Methionine side chains are flexible, largely nonpolar and poor at hydrogen bonding, so a surface rich in them gives a binder few fixed points to recognize. That is the problem at this site on carbon monoxide dehydrogenase subunit G, where a methionine-rich helical stretch lies among loops.

The target sequence is: MNLESPKVAVDKSAEDTFNFLSDVKNFEKLMPENISKFEVLDTDKFLFALKGMPEIVLKKKEATPNSKIVLGAAGGKLDFSLTADITEIEPNKSEVKLNFSGEFNAMMAMMIKGPINKFLETLATNMPASV

The starting binder is a nanobody: QWQLVESGGGLVQAGGSLRLSCTASGFTSRLLVEGWYRQTAGNEREWVALITYGGRTAYADSVKGRFTISRDNAKNTVYLQMNSLKPEDTAVYYCAVNADLDTGEIHWGQGTPVTVSS

Modelled complex:
């Protein structure tokens, strides 16, 4: 299963946008208003919960400077990745797209597709104001 | 103790119709996704039709336009209306529910045989 956010423009360089997303505590600024929990667990790891959804732990898995950050599920209920792709448009303007990827059985995919699409949209649309 | 009670199976001529029902009881949490799988001898169970608590539906390509899933929340019952039945629809049909987001575990009914004769 692969789901994508809209592309969003950020009035910051690709480097500044990358540095923002590389600090896991900044993800709190991107979260929907209805999150029930957000907690930084380590320099590379955070926990969050959306209303009505289980707690999720994300850990930084890899990064390509100024262009890509990959977060993966940690602590093992769901097995998925969240990728931020950053493209520099101009020296002080960048573009970000989020991708969610994972393998799920048909019942689980049916259950999570809607909430995940909404989540990706919210993270992306919150970036211009937060970065 | 939870239960899933299926009914409505049997023998039908090709082109005919059947309506399967599945009533859930004894679950401690809301059922998030419910539906039907089917199995032929020597093969794995395959999903047929699914419905969320909010009423969103999905169908396997082989049954689209012929089968309709619906849910009566007051009766905690899911129905599968099977129209324009074909011999290849012959299988044991299983009610299935997912009640646990954390594990993705599927809870199964006992199965109801459906035979479509030509």

Residues are numbered sequentially along each chain, not by an antibody scheme. All structures and outcomes here come from computation, not experiment.

The first trial pairs L32G with V97W, which together are predicted to hurt binding. In the starting design, CDR1 residue L32 rests against target M111, while V97 in CDR3 only grazes target M107. The variant cannot be placed reliably on the target. Glycine removes a nonpolar side chain and tryptophan adds considerable bulk, so either could be responsible. The start remains the running best.

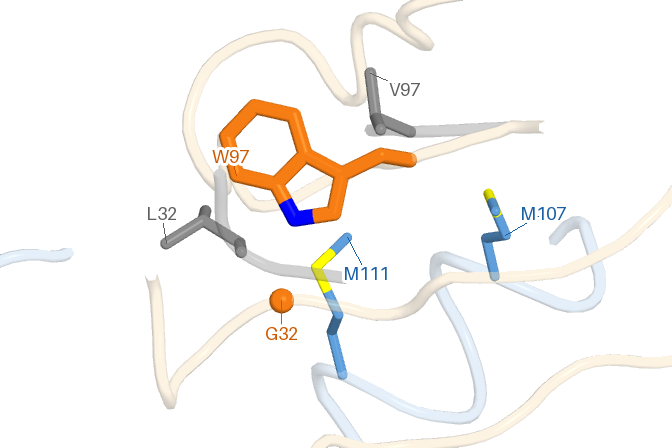
L32G and V97W beside target M107 and M111, with old side chains gray, new ones orange and target residues blue. Only one of the repeated predictions is pictured each time, with dashes for its possible hydrogen bonds; only those that persist from model to model count as bonds in the text.

With E34M and D102S, the modelled grip on the target is tighter than before. E34 in CDR1 has only marginal contact with target M107, as does D102 in CDR3 with target P54 and K77. Neither replacement makes a steady contact, and binder A96 eases off target M107, so the contacts do not explain the gain. Shedding negative charge near a nonpolar surface may help. Both substitutions are carried forward.

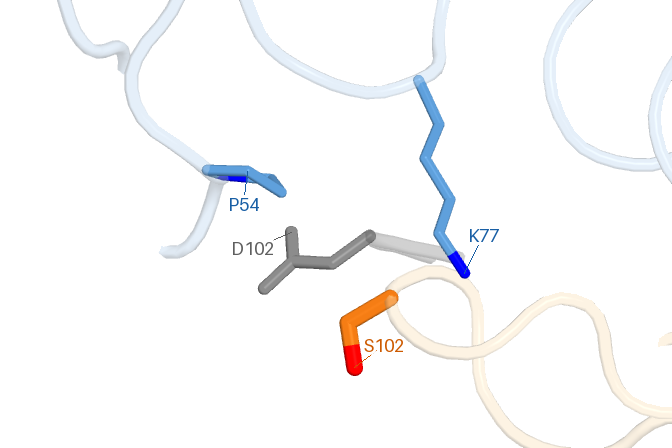
D102S beside target P54 and K77.

For L101K, the computed verdict is strongly detrimental. The CDR3 leucine lies against target M53 and M111, whereas the lysine variant has no dependable pose. Burying a charge among methionines is the likely cost.

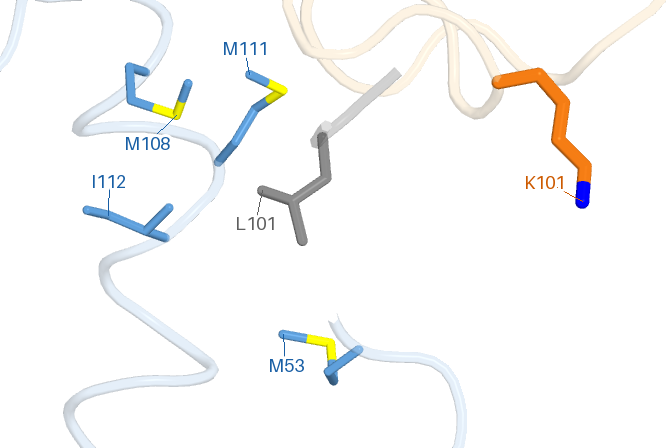
L101K, laid onto the earlier pose, with target M53, M108, M111 and I112.

As far as predicted binding goes, A96D is highly detrimental. The small CDR3 alanine sits just within reach of target M107, and with aspartate no convincing complex forms. A carboxylate here would probably give up water without finding a polar partner.

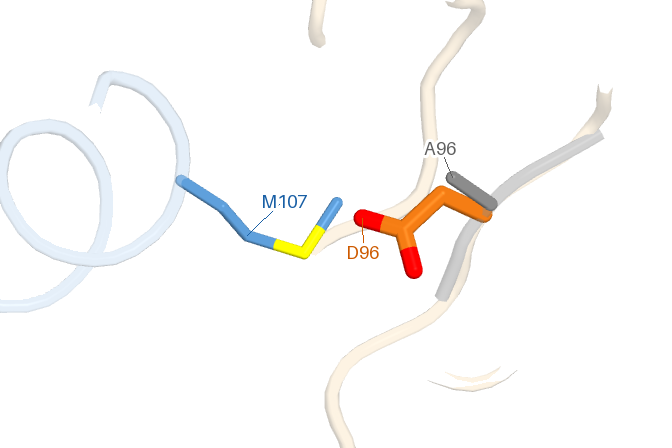
A96D, laid onto the earlier pose, with target M107.

Binding is next evaluated for A58K, which is predicted to help. Both residues at this CDR2 position contact target M110, and lysine can plausibly offer its hydrocarbon stem while keeping its charge in water. Elsewhere, binder Y37 and A96 gain contact with target M107, and binder T52 with target M111, while binder V33 leaves target M110 and binder N98 leaves target M111. The benefit may come from this wider resettling. A58K joins the running best.

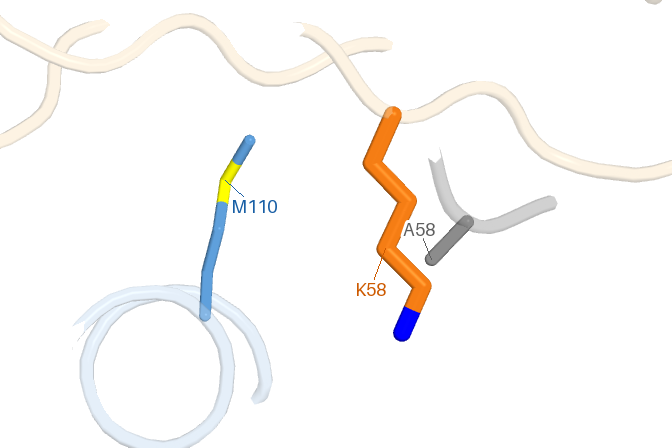
A58K beside target M110.

The next substitution is L50F, and the result is expected to bind far more loosely than the running best. L50 in CDR2 nestles against target A106, M107 and M110, but the phenylalanine variant finds no reliable placement. Since both side chains are nonpolar, the larger, rigid ring probably does not fit.

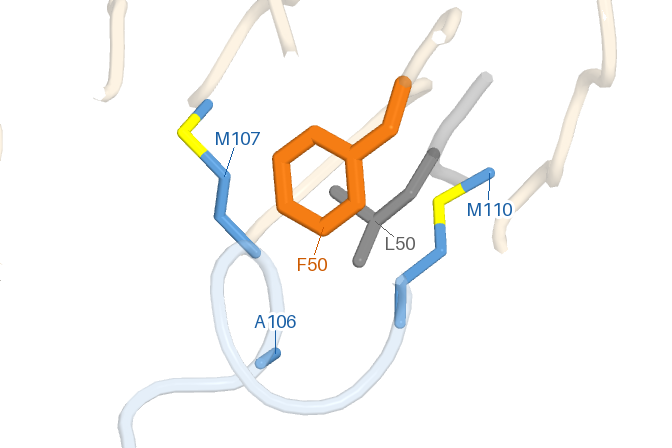
L50F with target A106, M107 and M110.

Consider M34E together with L101V: the pair hurts predicted binding. Binder position 34 only brushes target M107 with either side chain. L101 reaches target M53, P54, M108 and M111, of which valine keeps P54 and M111. Binder V33 and N98 regain target M110 and M111 respectively, while binder T52 loses target M111 and binder T103 loses target K77. The shorter side chain, the restored charge or both could account for the decline.

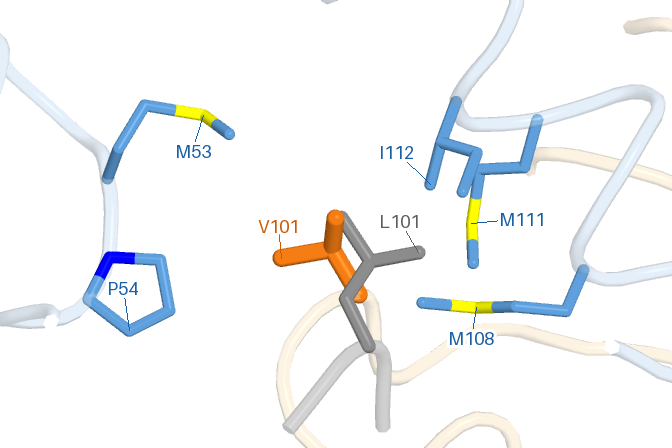
L101V with target M53, P54, M108, M111 and I112.

With V33I and I51W, the computed grip is much looser than before. V33 in CDR1 sits against target M107 and M111, and I51 in CDR2 scarcely meets target M110. The variant yields no trustworthy pose. Isoleucine may crowd the helix, or tryptophan may distort the base of CDR2; this trial cannot separate them.

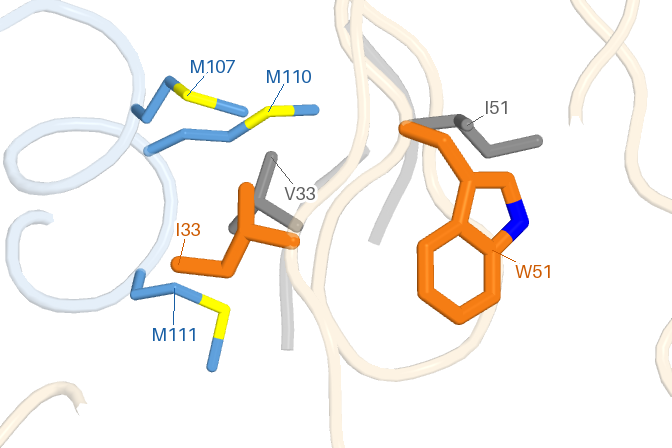
V33I and I51W, laid onto the earlier pose, with target M107, M110 and M111.

For L101V alone, the predicted verdict is detrimental. Valine holds target M108 and M111 but gives up M53 and P54, and binder T52 and A96 slip off target M111 and M107 respectively. Leucine's extra length appears to let it bridge the target's helix and the neighboring loop. This substitution could therefore explain the earlier decline without any contribution from M34E.

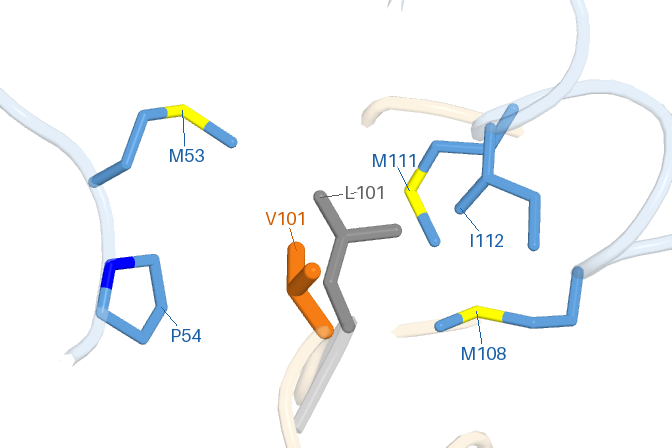
L101V as a single substitution, with target M53, P54, M108, M111 and I112.

In terms of modelled binding, V97I with N98L is strongly beneficial. Binder position 97 stays at the fringe of target M107. N98 already contacts M107, and leucine keeps that contact while extending to target M108. Replacing a polar amide with a similarly sized hydrocarbon should suit these methionines, although neither substitution is tested alone. Both enter the running best.

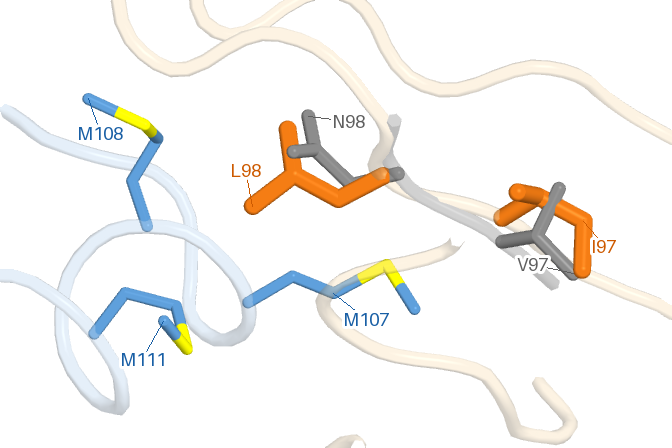
V97I and N98L with target M107, M108 and M111.

Binding is then evaluated for V33F with L50M, a pair predicted to hurt it badly. Binder F33 keeps target M111 but loses M107, and binder M50 keeps target M107 and M110 but loses A106. Framework W47 picks up target M110, yet binder L32 and T52 both lose target M111, and T52 also loses M110. The pattern suggests that the new side chains displace the helix from its seat.

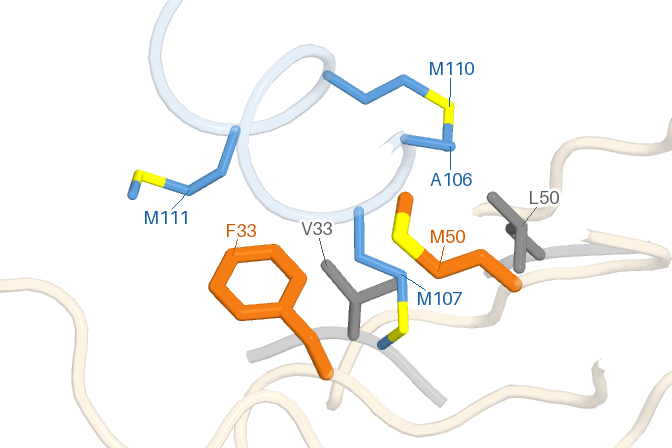
V33F and L50M with target A106, M107, M110 and M111.

I106H comes next, giving a looser predicted binder than the running best. Histidine at this CDR3 position touches target N105 and M107, as isoleucine does, but binder Y37 and A96 lose contact with M107. A flat, more polar ring may be a poorer wall for the pocket around that methionine.

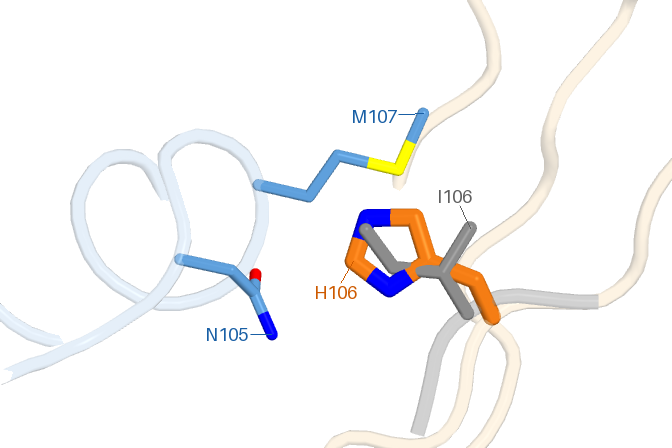
I106H beside target N105 and M107.

Take R56K with T103L: together they weaken computed binding. R56 in CDR2 donates a hydrogen bond to the backbone of target M110, a residue that the shorter lysine hardly reaches. T103 in CDR3 leans on target K77, and leucine retains little of that contact. Either loss could matter.

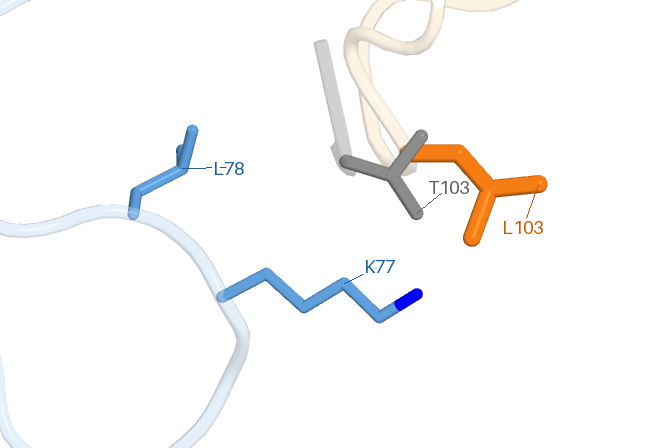
T103L beside target K77 and L78.

The variant carrying R56V and K58Y has a far looser predicted grip. Tyrosine preserves the contact that lysine makes with target M110, but the valine side chain cannot replace arginine's hydrogen bond to that residue's backbone. The missing bond is a plausible cause, though a cost from tyrosine cannot be excluded.

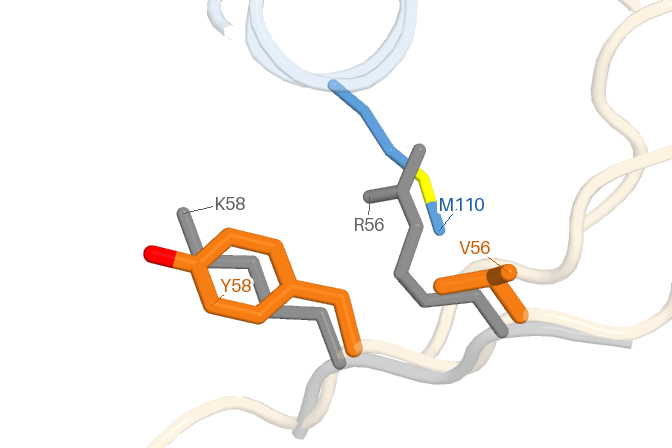
R56V and K58Y beside target M110.

For L50D with K58Y, the modelled verdict is severely detrimental. In the running best, binder L50 meets target A106, M107 and M110, with binder K58 also on M110; the variant has no well-defined pose. A charge in the middle of this nonpolar patch is the likelier culprit, but its effect is not isolated.

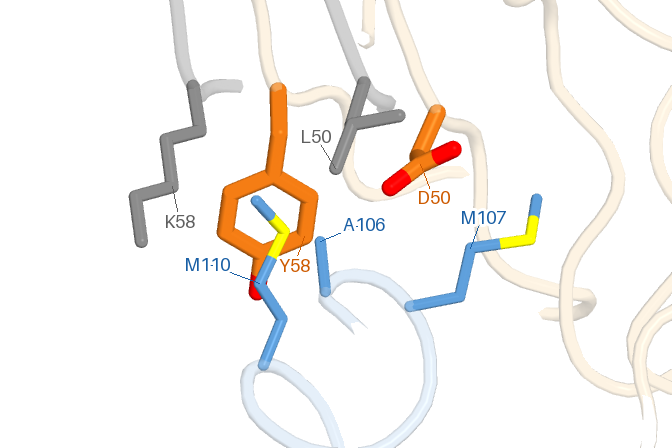
L50D and K58Y with target A106, M107 and M110.

As far as expected binding goes, R56P with G104R is very detrimental. In CDR3, R104 keeps glycine's backbone hydrogen bond to target N105, adds hydrogen bonds to the backbones of target K77 and E103, and lies against target L78. Proline, however, loses the bond to target M110 and may strain CDR2. The added contacts do not make the pair favorable, and the effect of G104R alone is unknown.

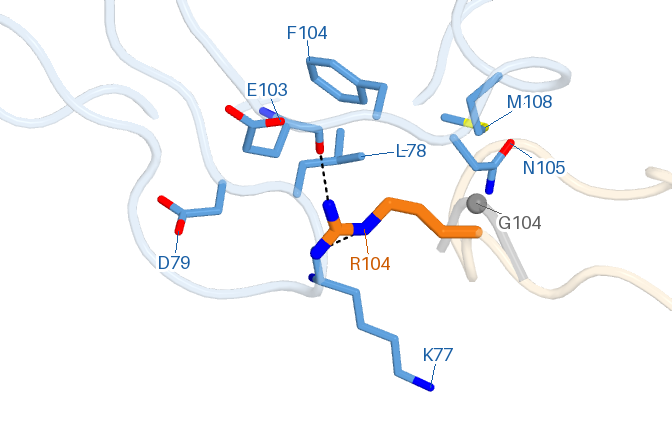
G104R with target K77, L78, D79, E103, F104, N105 and M108.

The best design overall carries E34M, A58K, V97I, N98L and D102S. It has a confidently modelled interface and is predicted to bind far better than the start.

Its sequence is: QWQLVESGGGLVQAGGSLRLSCTASGFTSRLLVMGWYRQTAGNEREWVALITYGGRTKYADSVKGRFTISRDNAKNTVYLQMNSLKPEDTAVYYCAILADLSTGEIHWGQGTPVTVSS

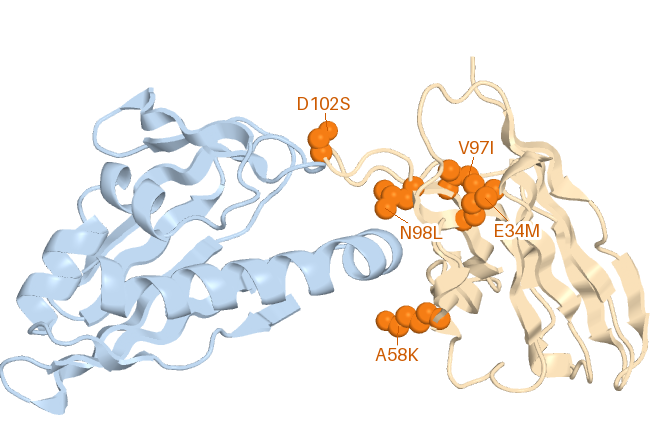
The final complex, with the target pale blue, the binder pale orange and side chains that differ from the start as orange spheres.

The predictions favor a closely fitted, mostly aliphatic surface around target M107, M108, M110 and M111. On the binder, that means valine at 33, leucine at 50, alanine at 96 and isoleucine at 106, supported by L32, T52 and framework Y37 and W47. Leucine at 98, introduced alongside I97, extends the surface to target M108, and leucine at 101 spans helix and loop better than valine.

Around this core, the favored binder keeps R56 for its hydrogen bond to the target M110 backbone, K58 against the same methionine, T103 against target K77, and the G104 backbone bonded to target N105. It also carries the neutral pair M34 and S102. The predictions argue against charge at binder positions 96 and 101, an aromatic ring at 50 and histidine at 106. Less certainly, because the evidence comes from paired substitutions, they also argue against charge at 50, extra bulk at 33 and replacing R56.